Designing a minibinder for a Saprospirales putative restriction endonuclease domain

How does one small protein satisfy a surface where oily side chains, charges and exposed backbone sit close together? That is the problem posed by our target, a putative restriction endonuclease domain-containing protein from Saprospirales. The site spans a helical stretch, several strands and a loop near the end of the chain.

The target sequence is: MAEKQINLYSIAEYLEFEENSEVKNEYEAGRIMAMSGGTLNHGVIDNNINTELNNSLKKKGSNCIAVNGDVRIWIEKADSFVYPDGMIICGKIETYENDKNAVINPVLIVEVLSKSTGSYDRGDKFHKYCSLPSFKEYVLIDQNKPVIDVLFKEDSSYWKMATTIGLDKSIILNSINCEIQLSDIYQNTQGLNAPPFKLEL

Our starting binder, 81 residues long, is: GLEVILKGEVSEQFLLKILNSPIFIDPDVDRIDLERISDDDIFKLTIFYKNEDGNPENQKRMIYILKDEDDEIDILGKYGN

Predicted structure:
């Protein structure tokens, strides 16, 4: 007879654990999940996208700021603390009452996709982020192909998705009125593959 | 391989937009069903994920309600199990 042991933690226990941890951990409904290190391409793309976002906001004198993947988001409706690869916060930064390092009002979230997360997890995370009233734009960057999804909240009813393919193309980030070249996002990456399905012009 | 089931008229360009989109498709996807549900180019996309234990009741699914637009896809609804 197999015995199954499940350890569940309170938010207070997670926050204490996270303060003393050498690695980042995500939280969901009592579960603590350690984050693994990324690949070289993941790190290069993380650096590139956060640089492009920060430069664009600074150039415009925007009241928005770009924050890298070392800051977590509290998602109340999902009972979750998560670390996206990047985020944009506009106006006053709002945080979870018991964690000044957990943001609750991102406008734009960036994820650089890894092999360890499938499209179910991506759709599930998107659903969770949608519960944040501030959340307007979601950027999914494939680390192995020059393919980026941008999902933009058109209104309370639906999201528009644009899939951009190719280093010669750019993405439009409507929430911050910004255009970024894929060649800048993918600069210095190694071993990019062709998209699996070719679209005609 | 990926199994693709089409129900009703589906343009090749719309299908290819879906197949190339990282929010919908990756190696963990086993099958998709793409069903036209209105003449106004509204579709139900059901994504079936690979199932470790082979039990059909444990197979994860994601459902999107989509509208085909020119260069974009409108996501009208999304649901998971």
């Amino acid at each position: 007879m197999a015995e199954k042991q499940i350890n569940l933690y309170s938010i207070a226990e997670y926050l204490e654990f996270e303060e003393n941890s050498e690695v980042k951990n995500e939280y969901e409904a009592g579960r603590i999940m350690a984050m693994s290190g990324g690949t070289l391409n993941h790190g290069v793309i993380d650096n590139n996208i956060n640089t492009e976002l920060n430069n664009s906001l600074k150039k415009k004198g925007s009241n928005c700021i770009a924050v890298n993947g070392d800051v977590r988001i509290w998602i109340e409706k999902a009972d979750s603390f998560v670390y996206p690869d990047g985020m944009i916060i506009c106006g006053k930064i709002e945080t979870y009452e018991n964690d000044k390092n957990a943001v609750i009002n991102p406008v734009l979230i960036v994820e650089v996709l890894s092999k360890s997360t499938g499209s179910y997890d991506r759709g599930d995370k998107f659903h969770k982020y949608c519960s944040l009233p501030s959340f307007k734009e979601y950027v999914l960057i494939d680390q192995n192909k020059p393919v980026i999804d941008v999902l933009f909240k058109e209104d309370s009813s639906y999201w528009k998705m644009a899939t951009t393919i190719g280093l010669d193309k750019s993405i439009i980030l409507n929430s911050i009125n910004c255009e970024i070249q894929l060649s800048d996002i993918y600069q210095n990456t190694q071993g990019l593959n062709a998209p699996p399905f070719k679209l005609e012009l | 391989g990926l199994e693709v089931i089409l129900k009703g008229e589906v343009s090749e360009q719309f299908l290819l937009k879906i197949l190339n989109s990282p929010i919908f498709i990756d190696p963990d996807v086993d099958r998709i069903d793409l069903e036209r549900i209105s003449d106004d180019d509204i579709f139900k996309l059901t994504i079936f994920y690979k199932n470790e234990d082979g039990n059909p009741e444990n197979q994860k699914r994601m459902i999107y309600i989509l509208k085909d637009e020119d260069d974009e896809i409108d996501i009208l609804g999304k649901y998971g199990n």

All structures and binding outcomes here are predictions, with no measurement behind them. In each round we mutate the parent sequence, meaning the best binder so far, and compare the two.

1. We begin with N20->I in the binder's first helix and P22->K in the following loop. Predicted binding is weaker. In the parent, N20 touches target I165 and F197 and hydrogen-bonds to the latter's backbone, while P22 nestles against target L113, V147 and D149. The variant cannot be placed reliably, so we cannot trace the damage to either mutation. We keep the start.

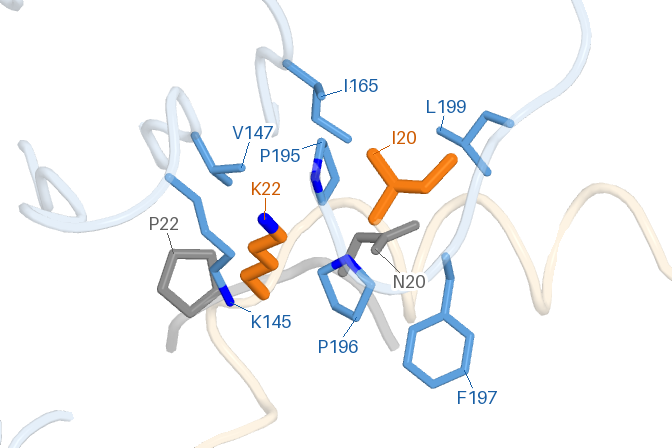
N20->I and P22->K overlaid on the parent's pose, with old side chains gray, new ones orange and target residues, including V147, I165 and F197, blue. Only one of the repeated predictions is pictured each time, with dashes for its possible hydrogen bonds; the text follows the consensus of the predictions, so the two can differ.

2. Next comes K78->M in the fifth strand, and predicted binding is much stronger. Lysine lies against target F126 and H127; methionine keeps both and adds target G123. An uncharged, flexible side chain probably suits this aromatic patch better. Elsewhere, binder D26 gains a salt bridge to target R122, while binder Y49 loses hydrogen bonds. This becomes the parent sequence.

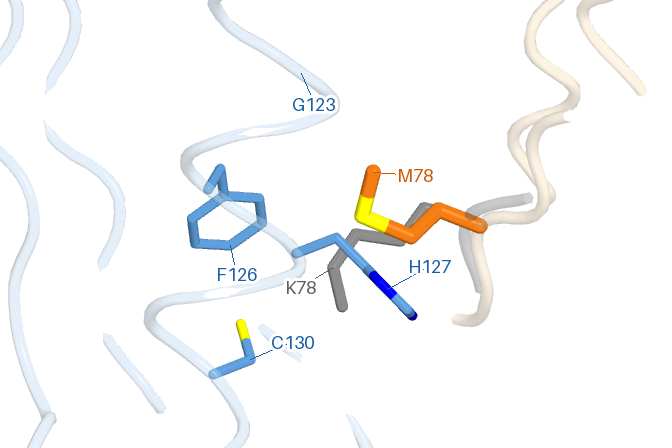
K78->M beside target G123, F126 and H127.

3. With the loop mutation D28->G, predicted binding is about the same, and the parent stays. Aspartate touches target G118 and hydrogen-bonds to target S119 and Y120, whereas glycine makes no lasting contact. Those bonds apparently add little, perhaps because water serves equally well.

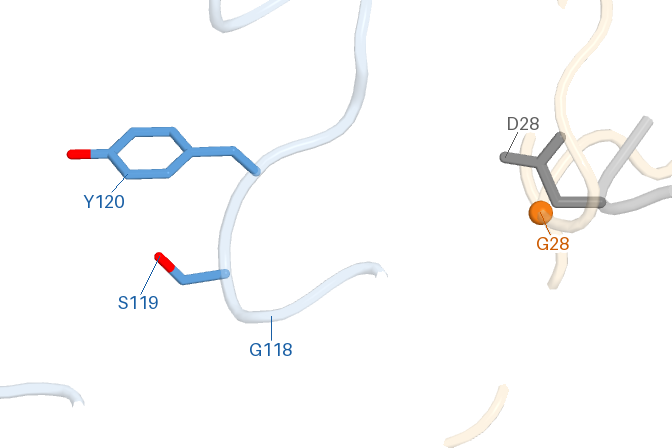
D28->G with target G118, S119 and Y120.

4. Pairing P22->Q with M78->Q makes predicted binding much weaker. Q22 retains proline's neighbours and adds target L140. Q78 hydrogen-bonds to the backbone of target G123 but gives up the packing against target F126 and H127. Losing that packing is a plausible cause, although losing proline's rigidity may also matter.

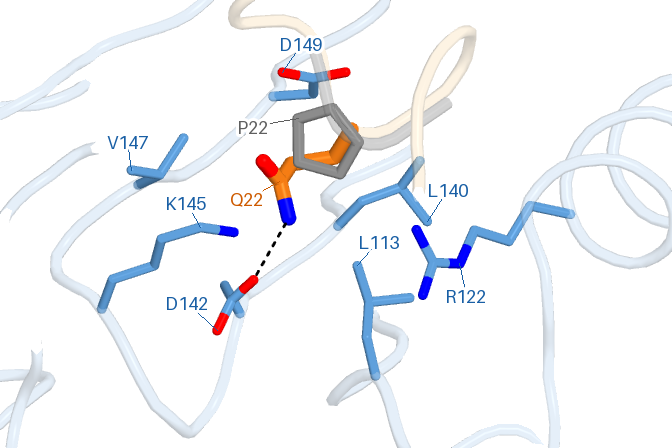
P22->Q among target L113, R122, L140, V147 and D149.

5. Now take I25->E, in the loop after the helix. Predicted binding comes out weaker. Isoleucine only grazes target S119 and R122. Glutamate forms a salt bridge with target K145 but also approaches target D142. Repulsion between the acids, along with contacts lost by neighbouring binder residues, may outweigh the new bridge.

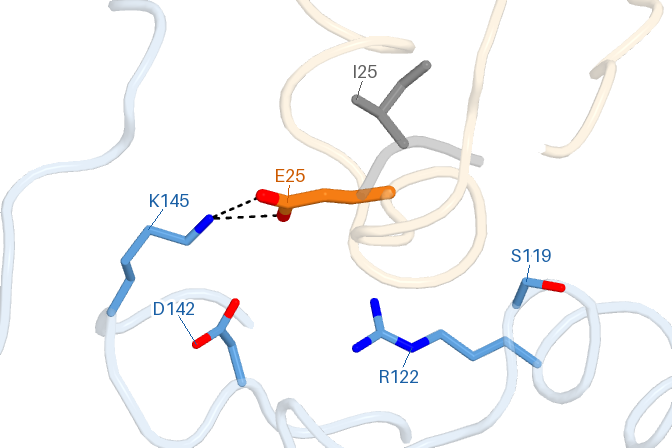
I25->E near target R122, D142 and K145.

6. This round combines D28->Q with R61->I in the fourth strand, giving much weaker predicted binding. Q28 lets go of the target. I61 rests on target Y120, which arginine hardly reaches, while binder K60 and M62 both lose that ring. Since glycine is tolerated at 28, suspicion falls on position 61, though this pair cannot prove it.

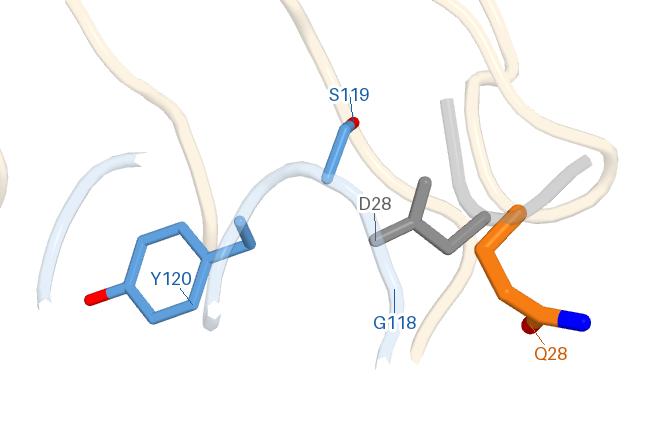
D28->Q with target G118, S119 and Y120.

7. We shorten a loop side chain with I23->V, and predicted binding is weaker. Isoleucine fits against target F126, L140 and L151. Valine keeps the latter two and the backbone hydrogen bond to target D149, and picks up target M161. The smaller side chain may fill this hydrophobic space less completely.

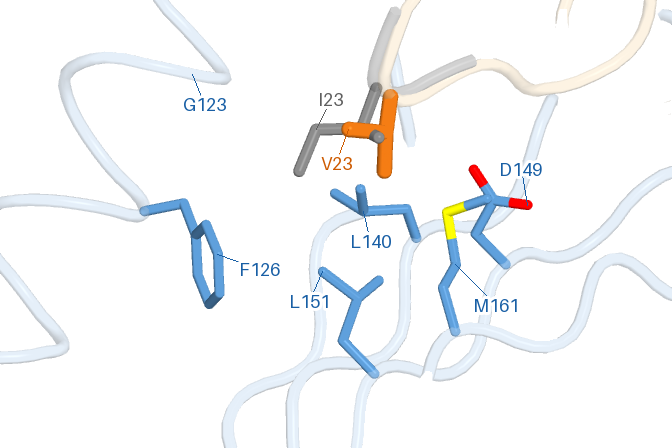
I23->V among target F126, L140, L151 and M161.

8. For K60->W, in the loop before the fourth strand, predicted binding is far weaker. Lysine lies along target Y120, but tryptophan finds no stable partner, and binder F24 and D28 lose hydrogen bonds to target S119. The bulky ring probably cannot settle where the slender chain does.

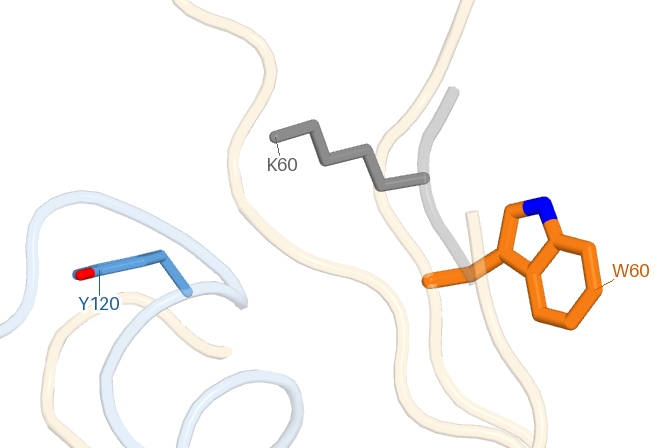
K60->W beside target Y120.

9. The loop mutation F24->I gives weaker predicted binding. Phenylalanine leans on target M161, and its backbone hydrogen-bonds to target S119. Isoleucine loses the bond and only brushes the methionine, suggesting that shape and reach matter here as well as hydrophobicity.

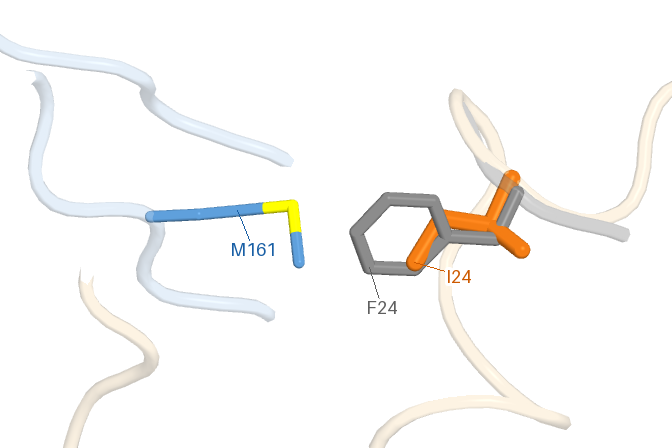
F24->I beside target M161.

10. On the fifth strand, D74->E adds one carbon. Predicted binding becomes much weaker. Aspartate sits against target Y158; glutamate loses that contact and comes close to target E154. The extra length seems to trade useful packing for repulsion between like charges.

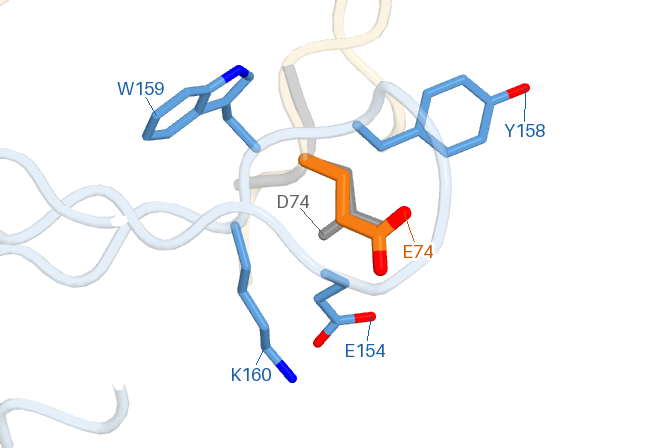
D74->E near target E154, Y158 and K160.

11. At the same position, D74->I leaves predicted binding essentially unchanged. Isoleucine preserves the contact with target Y158 and also touches target K160, so a negative charge appears dispensable if packing is maintained. The parent sequence still carries only K78->M.

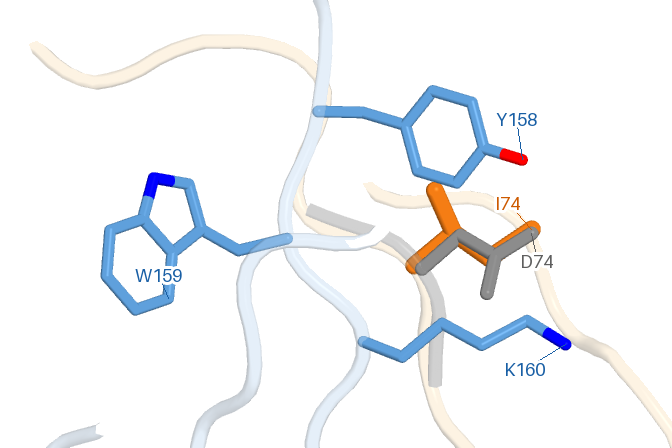
D74->I with target Y158, W159 and K160.

12. Together, D28->T and R61->Y yield much weaker predicted binding. T28 scarcely meets the target. Y61 engages target Y120 and hydrogen-bonds to the backbone of target G123 and D124, yet binder K60 and M62 lose their hold on that tyrosine. As in round 6, new contacts at 61 may come at its neighbours' expense.

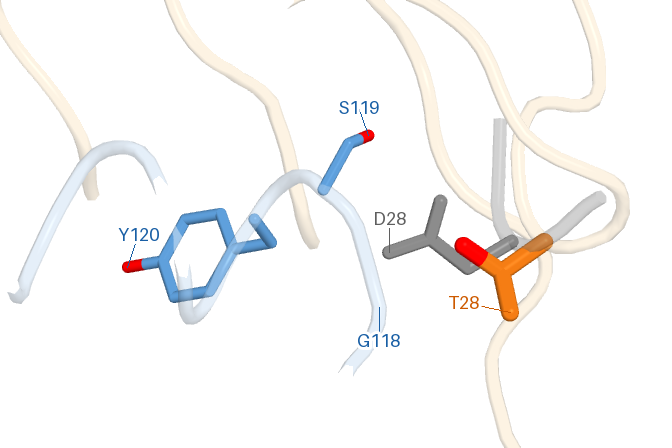
D28->T with target G118, S119 and Y120.

13. Trying D28->L alone, we find predicted binding about level and keep the parent. Leucine gives up aspartate's hydrogen bonds and just skims target G118, while binder D26 and Y49 gain bonds to target S119. This tolerance strengthens the inference that position 61 drives the losses in rounds 6 and 12.

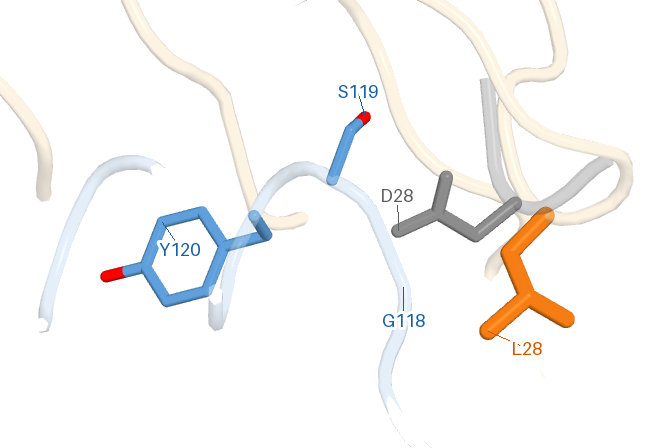
D28->L with target G118, S119 and Y120.

14. We now make two loop mutations, I23->L and D26->S. Predicted binding is stronger. L23 keeps target L140 and exchanges target F126 and L151 for R122 and M161. S26 gives up the salt bridge to target R122 but hydrogen-bonds to both the backbone and side chain of target S119. Either better packing or a better polar fit could be responsible. Both mutations join the parent sequence.

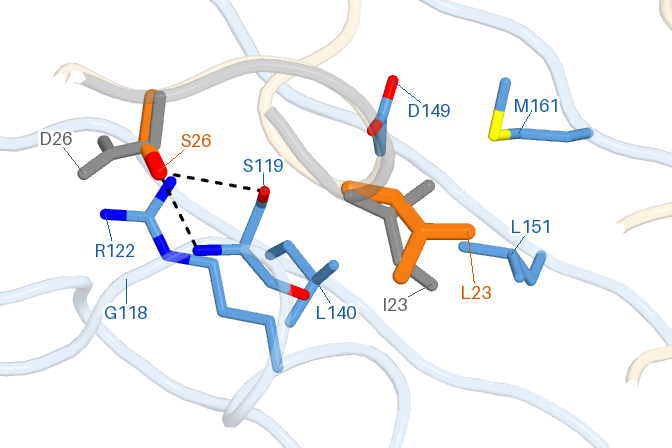
I23->L and D26->S among target S119, R122, L140 and M161.

15. On this parent, D74->S makes predicted binding weaker. Aspartate here touches target Y158 and forms a salt bridge with target K160; serine does neither. Binder K60 and M62 also slip off target Y120. Across the variants at 74, keeping contact with target Y158 seems to be what separates the tolerated from the costly.

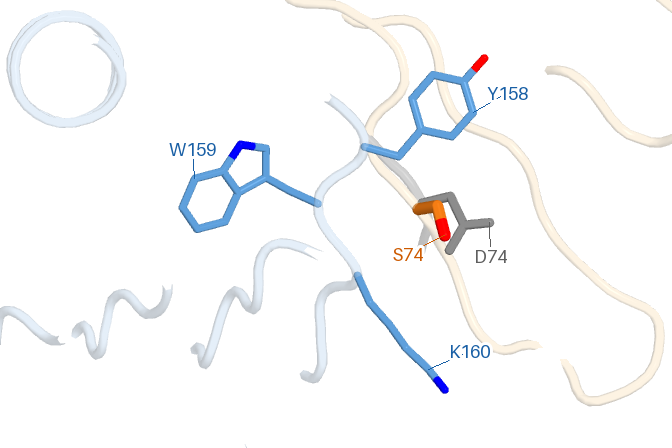
D74->S with target Y158, W159 and K160.

16. With D70->G, in the loop before the fifth strand, predicted binding holds steady. Neither residue makes a persistent contact with the target, which probably explains the indifference. We retain aspartate.

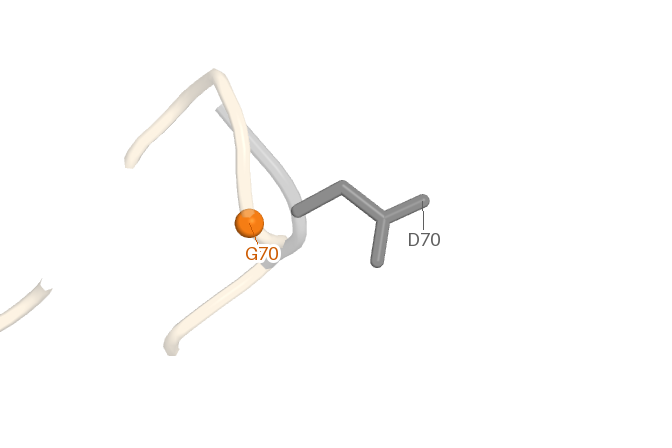
D70->G, with no target residue near enough to draw.

17. We combine E72->K, just before the fifth strand, with I75->L within it. Predicted binding is about the same. K72 loses the salt bridge to target K160 but still lies against target K160, M161 and A162. L75 loses its packing with target M161 but keeps the backbone pairing with target W159. The preserved contacts may be what counts, though opposing effects could cancel. Neither mutation is carried forward.

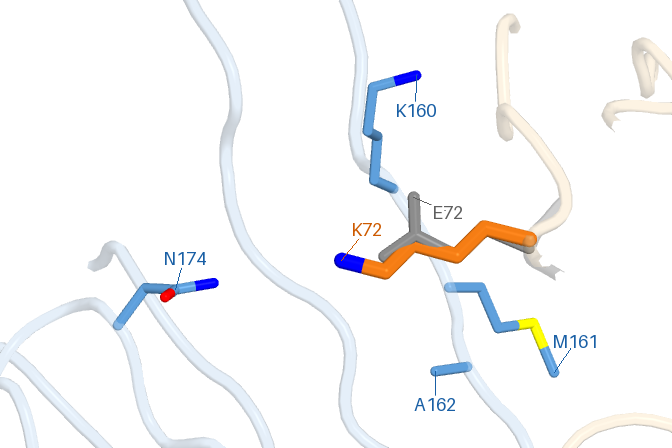
E72->K near target K160, M161 and A162.

The best design overall comes from round 14. It carries I23->L, D26->S and K78->M, has a confidently modelled interface, and is predicted to bind much more strongly than the start.

Its sequence is: GLEVILKGEVSEQFLLKILNSPLFISPDVDRIDLERISDDDIFKLTIFYKNEDGNPENQKRMIYILKDEDDEIDILGMYGN

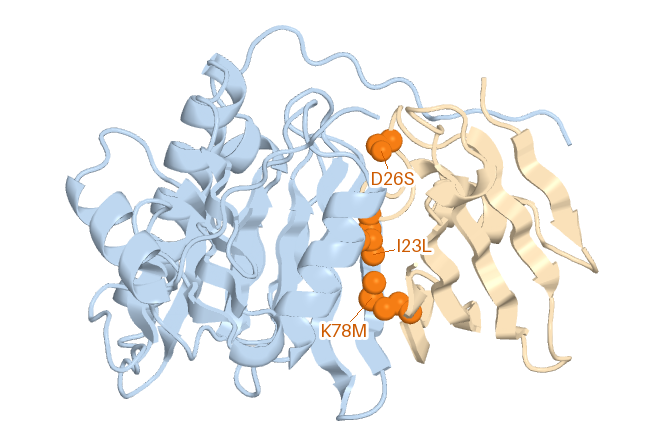
The final complex, with the target pale blue, the binder pale orange and the side chains changed from the start as orange spheres.

So what does this target want? The predictions most clearly favor an uncharged, hydrophobic side chain, here methionine, at binder position 78, against target G123, F126 and H127. In the binder's loop they favor phenylalanine at 24, and leucine at 23 together with serine at 26, which supply packing near target L140 and M161 and hydrogen bonds to target S119.

Around these, the modelled interface rests on binder L19 and N20 against target F197, binder P22 against target L113 and V147, and backbone pairing of binder I73 and I75 with target M161 and W159. Binder K60 and M62 appear best left against target Y120, with arginine between them. Position 74 does best with a side chain that reaches target Y158, as aspartate and isoleucine do, while binder positions 28 and 70 show room for change.

The predictions argue against glutamate near the target's acids at binder positions 25 and 74, against a smaller side chain at 23 or 74, and against a bulky ring at 60. They give little reward for a new contact that displaces the packing already there.